# A nanobody against a hemerythrin-like protein

One leucine on a helix of our target lies where the nanobody's binding loops and framework converge. The target is a hemerythrin-like domain-containing protein from Chloroflexota. None of these binders has been made or tested; structures and binding effects alike are predictions.

Target sequence: MKATEILMEEHRVIERVLTALERAATRLSNGQEVYLRFFTGTTVFIKNFADGCHHQKEEGILFPAMIENGLSKDAGPIAVMLAEHEEGRRLTQKMRQALERLQTTDASRSELVQNALSYVKLLRQHIYKEDNILFPMADKVIPVDQQQQILDAFMLVERDETGESVHEKYLGLAVRLEQECLR

Starting nanobody: EVQLVESGGGLVRAGGSLRLSCAASLRILRSPEVYQGWFRQDPGKEREFVAAIRLFGGSTSYPDSVKGRFTISKDNARNAVYLQMNNLKPEDTAVYYCAVLDINLRIGEFPLYWGQGTQVTVSS

Predicted structure:
């Protein structure tokens, strides 16, 4: 399996959570009840899987391989993707801050909704660009004999101390978040 | 340049134990985003992941084929990483390679470094 195919499979899991988050944020904006644990679980998923595993592999392994093979670090598609990763982190940090304050102000509810919906919009377009533009470019510019080096590096990064694979753990969390969102 | 030296390989009977060692020639790794690990390879086949440890925090990872039998650990005082291999089986026979991934050290350079390999042979 190619490195970009692994990342694209991870995109499918992330997109499931984005859909659940959009539904929950919309329900909250309409005055409906949504369990706090849904948003807390979503921020755990984003911090540890979407950002801590998936974007870490992109920023720390895939993008360096692309830059080594001729793409610009400071301009063009890699620079755009890096900027979008930083914006995503900023939005999810604001979501977490709003969650911490929810016990004390209604303004935190509006802030949570606004940042959640902005994150969903950002990440959907971001994933589309990676799937359809950046990853095909990575497959073209990275030599075939470097593919195994990238896969080996992914194996070193992907971990959970409990012995469960990171993919199994966070697919399970995504499924639970979807089920909670439906109720 | 990072240089990695493996040692501790050899011939052992099935059911036996070996401890592999991987020493870096100089400590230049200064980031919590450093991972060290072991891979193994039979001639003509692709490398197989065996174990990894995150330098900062100490979290570890193993595939099912070695989980419960192999343990990776680090010794910061000796700048060394170890692989304790217990209950060895003939299918564990391979060249074992140490690897270091240092995400924060390169600019325009792929961040993965390899040792030269050490042979492990498990006889039936």
């Amino acid at each position: 399996m190619k490195a970009t195919e692994i990342l694209m499979e991870e995109h499918r899991v992330i997109e499931r959570v984005l859909t659940a988050l959009e539904r929950a944020a919309t329900r909250l904006s309409n005055g409906q009840e949504v369990y706090l644990r849904f948003f807390t679980g979503t921020t755990v998923f984003i911090k540890n899987f979407a950002d801590g595993c998936h974007h870490q592999k992109e920023e720390g392994i895939l993008f360096p391989a692309m830059i080594e093979n001729g793409l610009s670090k400071d301009a063009g598609p890699i620079a755009v993707m890096l900027a979008e990763h930083e914006e995503g982190r900023r939005l999810t940090q604001k979501m977490r801050q709003a969650l911490e304050r929810l016990q004390t102000t209604d303004a935190s509810r509006s802030e949570l909704v606004q940042n959640a919906l902005s994150y969903v919009k950002l990440l959907r377009q971001h994933i589309y660009k990676e799937d359809n533009i950046l990853f095909p470019m990575a497959d073209k510019v990275i030599p075939v004999d470097q593919q195994q080096q990238i896969l080996d590096a992914f194996m070193l990064v992907e971990r959970d101390e409990t012995g469960e694979s990171v993919h199994e753990k966070y697919l399970g969390l995504a499924v639970r978040l979807e089920q909670e969102c439906l109720r | 340049e990072v240089q990695l030296v493996e040692s501790g390989g050899g011939l052992v009977r099935a059911g036996g134990s070996l401890r592999l060692s991987c020493a870096a020639s100089l400590r230049i790794l200064r980031s919590p985003e450093v991972y060290q690990g072991w891979f193994r390879q039979d001639p003509g086949k692709e490398r197989e992941f065996v174990a990894a440890i995150r330098l900062f925090g100490g979290s570890t990872s193993y595939p099912d084929s070695v989980k419960g039998r192999f343990t990776i650990s680090k010794d910061n005082a000796r700048n060394a990483v170890y692989l304790q291999m217990n209950n060895l089986k003939p299918e564990d026979t391979a060249v074992y390679y140490c690897a270091v991934l240092d995400i924060n050290l390169r600019i325009g350079e792929f961040p993965l470094y390899w040792g030269q390999g050490t042979q492990v042979t498990v006889s039936s």

Numbering runs sequentially along each chain, without an antibody scheme. That leucine is target Leu156, surrounded by binder Tyr35, Phe39, Ala52 and Leu101. Each trial makes substitutions in the best design so far, which we call the template.

## CDR3 and its supporting loops

We begin in CDR3, where Phe110 rests against target Ile61, Ala65, Gln149 and Ile150, with a backbone hydrogen bond to Glu68, and Leu112 covers target Gln149 and Ala153. If Phe110→Met + Leu112→Gln were made, would it lose grip? Yes, its predicted grip loosens greatly. No reliable binding pose emerges, perhaps because a flexible chain and a polar amide make a poorer hydrophobic surface.

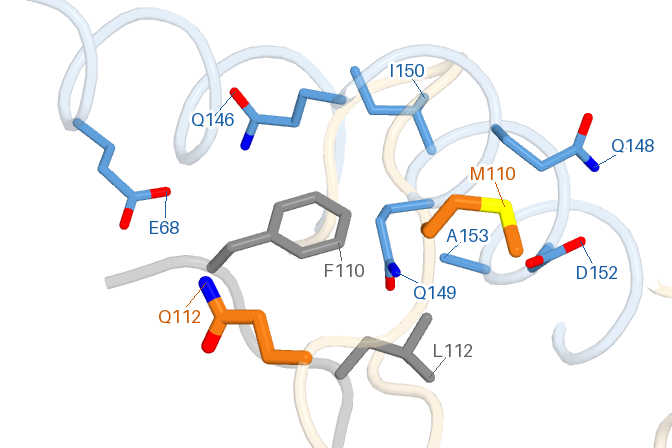
Phe110→Met + Leu112→Gln with target Gln149, Ile150 and Ala153, showing old side chains in gray, new ones in orange and target residues in blue. Throughout, dashed lines are the polar contacts of just the one model drawn; the discussion ignores those that don't recur across predictions.

Next door to that phenylalanine, Glu109 only grazes target Pro64 and Glu68. Do you think Glu109→Asn + Phe110→Leu holds the target more firmly than the template does? No, far less firmly, by prediction, and the binder's position is uncertain. Leucine is still hydrophobic, so the ring's shape may matter, though the lost charge could contribute.

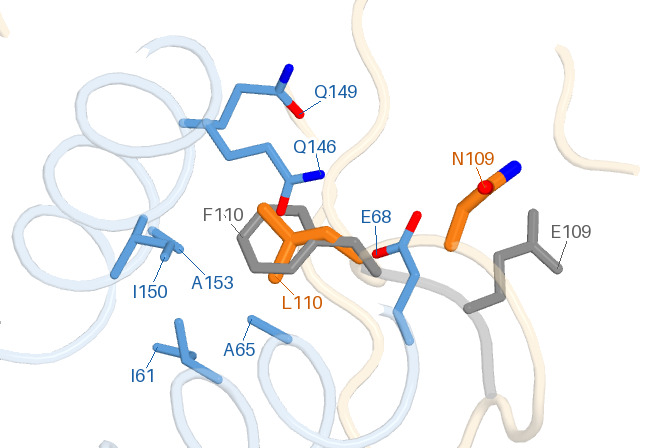
Glu109→Asn + Phe110→Leu with target Ile61, Ala65, Glu68 and Ile150.

Also in CDR3, Arg106 brushes target Glu59, and Gly108 brushes target Ile67 and Glu68. Up, down or flat: binding after Arg106→Ala + Gly108→Leu? Predicted binding goes sharply down. No convincing complex forms, and such faint original contacts do not explain why.

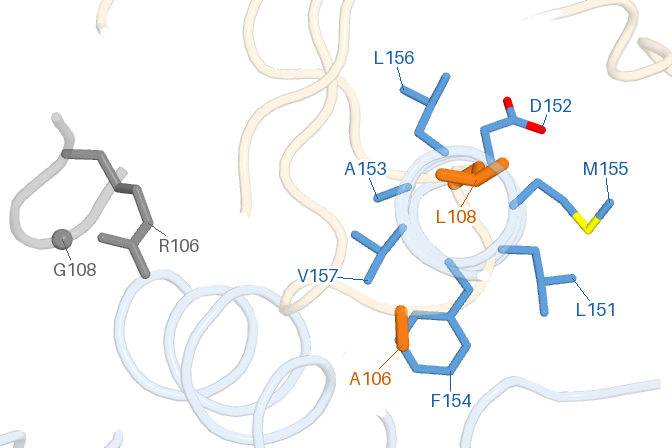
Arg106→Ala + Gly108→Leu with target Asp152, Ala153 and Leu156.

Arg54 in CDR2 just reaches target Arg159, while Leu105 in CDR3 has no lasting partner. Is binding preserved with Arg54→Asn + Leu105→Arg? No, it is predicted to be much reduced. The binder cannot be placed with confidence, and the old contacts offer no clear cause.

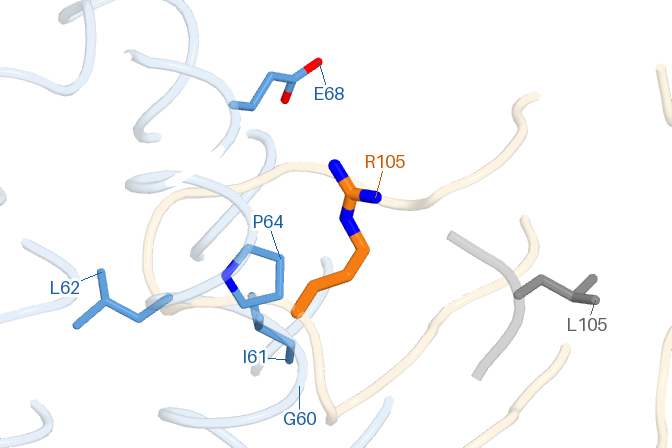
Leu105→Arg with target Gly60, Ile61 and Pro64.

Binder Ser61 in CDR2 lies against target Arg159, and Phe110 covers the patch around target Ile61. Would Ser61→Tyr + Phe110→Met loosen the grip? Yes, the computed grip is far looser, with no dependable pose. Losing the ring at 110 is again a suspect, but tyrosine might also crowd a space that fits serine.

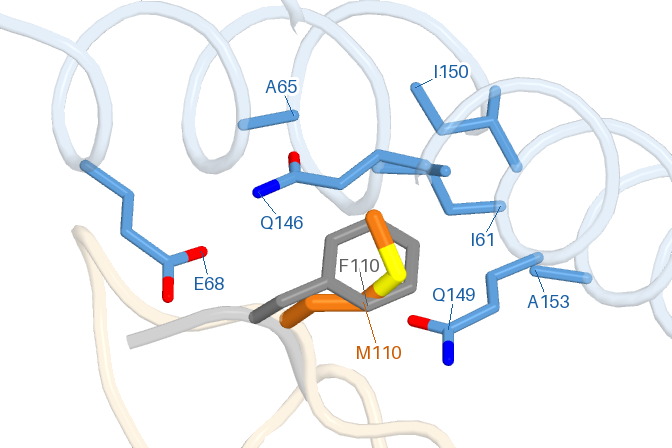
Phe110→Met with target Ile61, Ala65, Gln149 and Ile150.

Now consider Gly37 in CDR1, at the edge of target Leu156, and Gly108, close to target Ile67 and Glu68. I wonder, does Gly37→Ala + Gly108→Pro bind more firmly than the template? No, it is expected to bind far less firmly, and its placement is unresolved. Glycine permits backbone shapes that other residues, especially proline, resist, so either substitution could distort a loop.

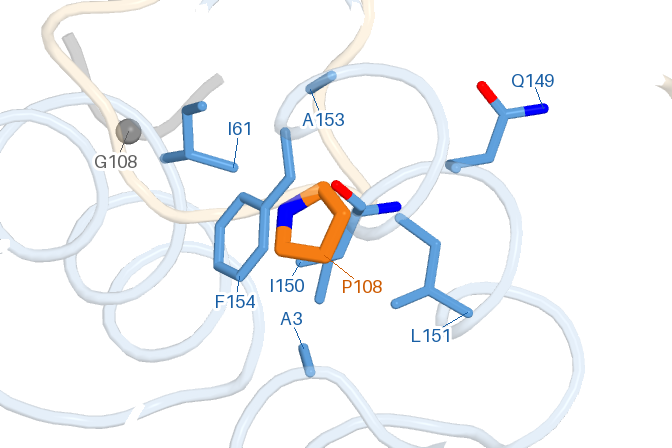
Gly108→Pro with target Ile61, Ile150 and Ala153.

## CDR1, CDR2 and the surface around target Leu156

Glu33 in CDR1 hydrogen-bonds to target Gln56, while Arg106 skims target Glu59. Does Glu33→Gln + Arg106→Leu send binding up, down or nowhere? Far down, in the prediction, leaving no trustworthy pose. Glutamine can still form hydrogen bonds, so the loss of either charge may matter more.

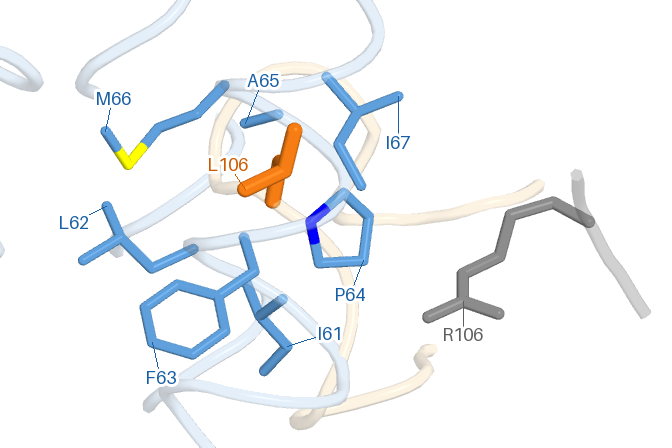
Arg106→Leu with target Ile61, Pro64 and Ile67.

Tyr35 in CDR1 leans on target Leu156 and Val157, and Ser61 on target Arg159. Does binding survive Tyr35→Phe + Ser61→Ala, which removes a hydroxyl from each? No, predicted binding is greatly reduced. Both residues keep their neighbours, but framework Trp114 loses its hydrogen bond to target Gln149. One or both hydroxyls may be useful beside the polar arginine, although the contacts hardly account for so large a fall.

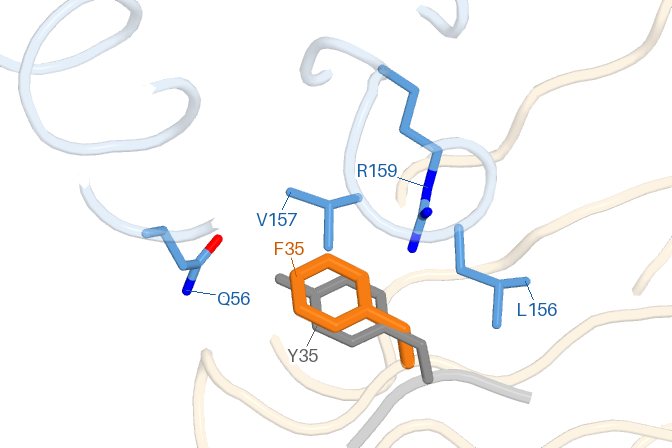
Tyr35→Phe with target Gln56, Leu156, Val157 and Arg159.

Gly57 in CDR2 makes no regular contact, and Glu109 lightly meets target Pro64 and Glu68. Would a Gly57→Asp + Glu109→Thr variant lose its hold? Yes, the modelled hold weakens greatly. The binder sits differently, with Asp57 still unengaged and Thr109 grazing target Val80. We cannot tell which substitution moves it.

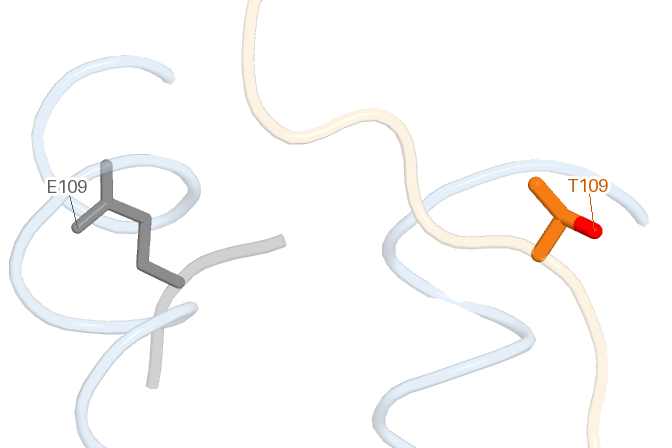
Glu109→Thr, with no target residue close enough to be drawn.

Ser59 in CDR2 touches target Glu161, and Leu101 in CDR3 nestles among target Ile61, Ala153 and Leu156. What is your guess: does Ser59→Tyr + Leu101→Ile bind more firmly? No, about as firmly, by prediction, so the starting design remains the template. Tyr59 finds no stable partner, while Ile101 keeps the old contacts and adds target Val157. The patch seems to accept another branched hydrophobic residue, though a gain and a loss could be cancelling.

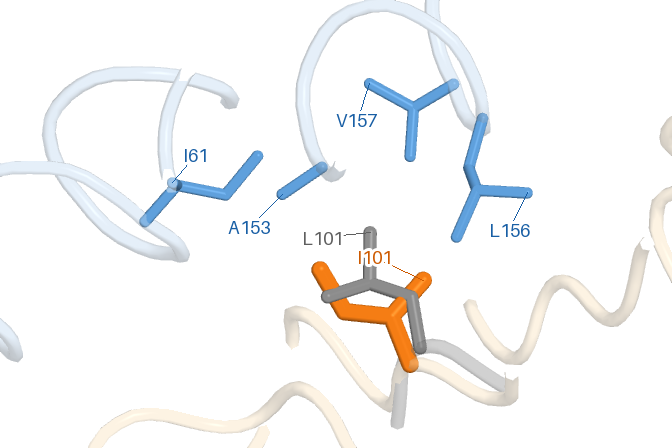
Leu101→Ile with target Ile61, Ala153, Leu156 and Val157.

## The middle and base of CDR3

In mid-CDR3, Ile107 scarcely reaches target Lys73, and Gly108 skirts target Ile67 and Glu68. Up, down or flat after Ile107→Arg + Gly108→Leu? Predicted binding goes up, and this variant becomes the template.

Leu108 now lies against target Pro64, Ile67 and Lys73, while Arg107 has no consistent contact. Elsewhere, binder Arg54 settles against target Arg159, Ile103 trades target Gln56 for Ile61, Asp64 nears the similarly charged target Glu168, and Trp114 loses its hydrogen bond. Leucine plausibly helps by covering nonpolar surface that glycine cannot reach. Yet it fares badly alongside Arg106→Ala, so its benefit may depend on keeping Arg106 or adding Arg107.

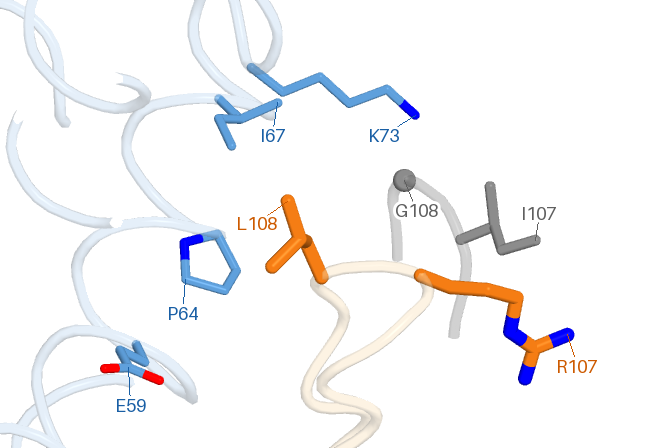
Ile107→Arg + Gly108→Leu with target Glu59, Pro64, Ile67 and Lys73.

At the base of CDR3, Ala99 grazes target Leu156, and Leu101 now rests on target Ala153 and Leu156. Is binding preserved with Ala99→Trp + Leu101→Met? No, it is computed to fall steeply, without a credible pose. Tryptophan may be too bulky here, though methionine could share the blame.

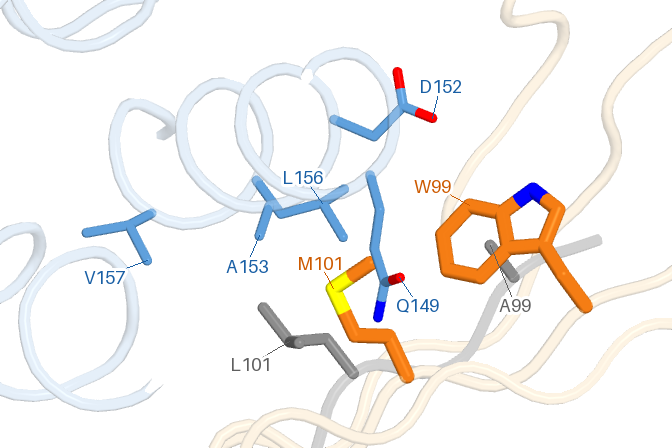
Ala99→Trp + Leu101→Met with target Asp152, Ala153 and Leu156.

## From target Arg159 across to Pro64

Thr60 in CDR2 brushes target Arg159, Asp160 and Glu161, while Leu112 sits on target Gln149. If we made Thr60→Asn + Leu112→Ala, would the grip slacken? Yes, the predicted loss is large.

Ala112 loses regular contact, and Asn60 only skims target Arg159 and Gly163. Binder Ser59 gains hydrogen bonds to this target loop, but those from Tyr35 to target Arg159 and from framework Lys67 to the backbone of target Gly163 disappear. The lost packing and bonds probably outweigh the gains.

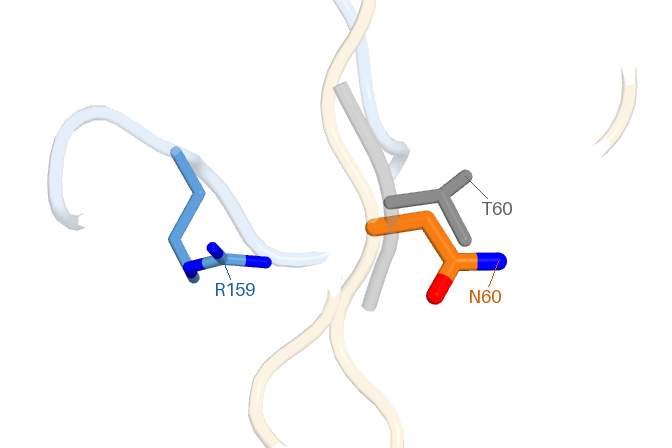
Thr60→Asn with target Arg159.

In this template, Tyr35 touches target Leu156, Val157 and Arg159 and hydrogen-bonds to the arginine; Phe110 spans target Ile61, Pro64, Ala65, Gln149 and Ala153. Would you expect firmer binding from Tyr35→Leu + Phe110→Ile? The prediction is for far weaker binding. Leu35 loses target Arg159, and Ile110 leaves target Ile61, Pro64 and Ala153, despite gaining Ile150 and a backbone hydrogen bond to Glu68. These smaller side chains apparently lack the reach of the rings.

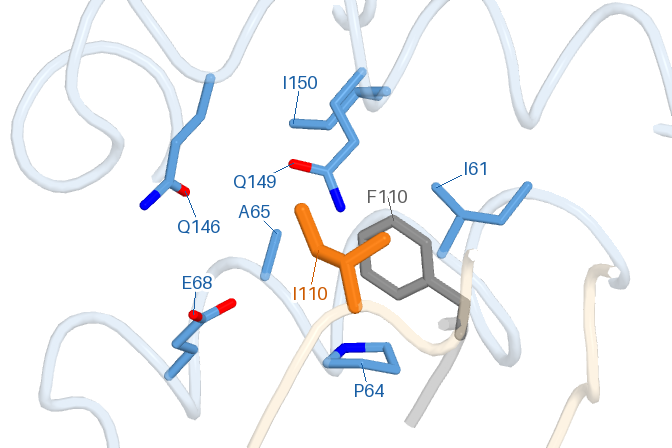
Phe110→Ile with target Ile61, Pro64, Ala65 and Ile150.

Take the same tyrosine together with Leu108, which covers target Pro64, Ile67 and Lys73. Does binding rise, fall or stay level with Tyr35→Leu + Leu108→Trp? Predicted binding falls. Trp108 exchanges target Pro64 for Leu82, while Leu35 retains only a glancing touch on target Leu156. Binder Ala52 and Arg54 also let go. The missing tyrosine is a likely cause, so we cannot judge tryptophan alone.

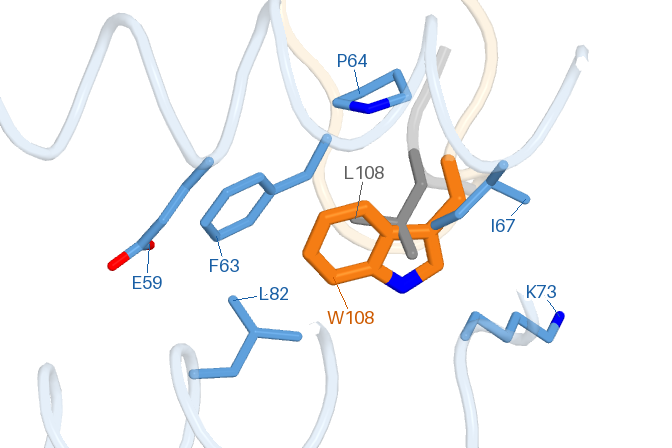
Leu108→Trp with target Pro64, Ile67, Lys73 and Leu82.

In CDR3, Glu109 now brushes target Gly60 and Pro64, and Pro111 has no persistent contact. Is binding preserved with Glu109→Thr + Pro111→Tyr? It is predicted to be preserved and improved, and both substitutions join the template.

Thr109 keeps the same faint contacts, and Tyr111 gains no steady partner. Elsewhere, Ser59, Ile103 and Leu108 lose their packing against target Glu161, Ile61 and Pro64, respectively. The contacts do not explain the gain. Replacing proline might relax the loop; threonine alone is no guarantee, given its poor showing with Gly57→Asp.

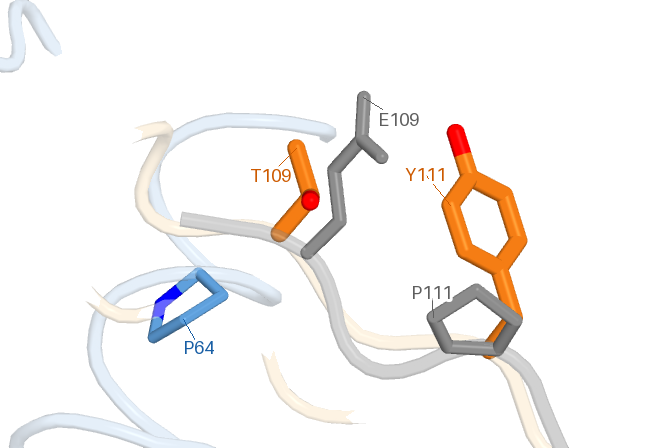
Glu109→Thr + Pro111→Tyr with target Pro64.

## The whole interface

The best design carries Ile107→Arg + Gly108→Leu + Glu109→Thr + Pro111→Tyr. It is predicted to bind far better than the start, with a confidently modelled interface.

Final nanobody: EVQLVESGGGLVRAGGSLRLSCAASLRILRSPEVYQGWFRQDPGKEREFVAAIRLFGGSTSYPDSVKGRFTISKDNARNAVYLQMNNLKPEDTAVYYCAVLDINLRRLTFYLYWGQGTQVTVSS

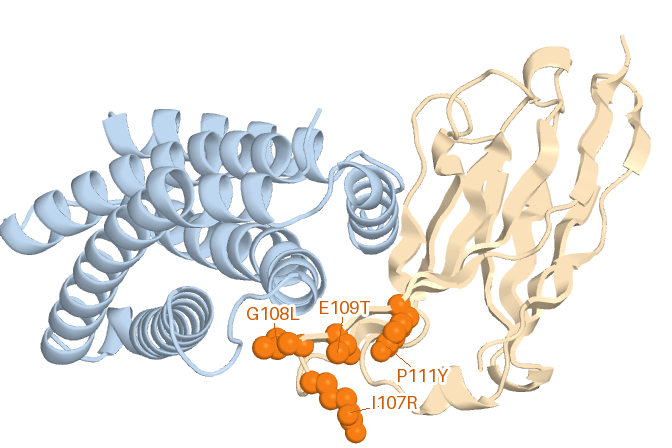
The final complex, with the target pale blue, the binder pale orange and the side chains that differ from the start as orange spheres.

So what does this target want? The predictions favor hydrophobic cover for target Leu156, supplied by binder Tyr35, Phe39, Ala52 and a branched residue at 101. Beside target Arg159 they favor hydroxyls at 35 and 61: in the final design, Tyr35 hydrogen-bonds to target Gln56 and Arg159, and Ser61 to the backbone of target Glu158. In CDR3 they favor an aromatic Phe110 against target Ile61, Pro64 and Gln149, a hydrophobic Leu112 on Gln149, and Leu108 against target Ile67, Lys73 and Leu82, accompanied by binder Arg107, Thr109 and Tyr111.

They disfavor variants that lose Tyr35, Phe110, Leu112 or Arg106, put great bulk at 99, or place proline at 108. Because every trial pairs its substitutions, each of these single-position lessons remains an inference.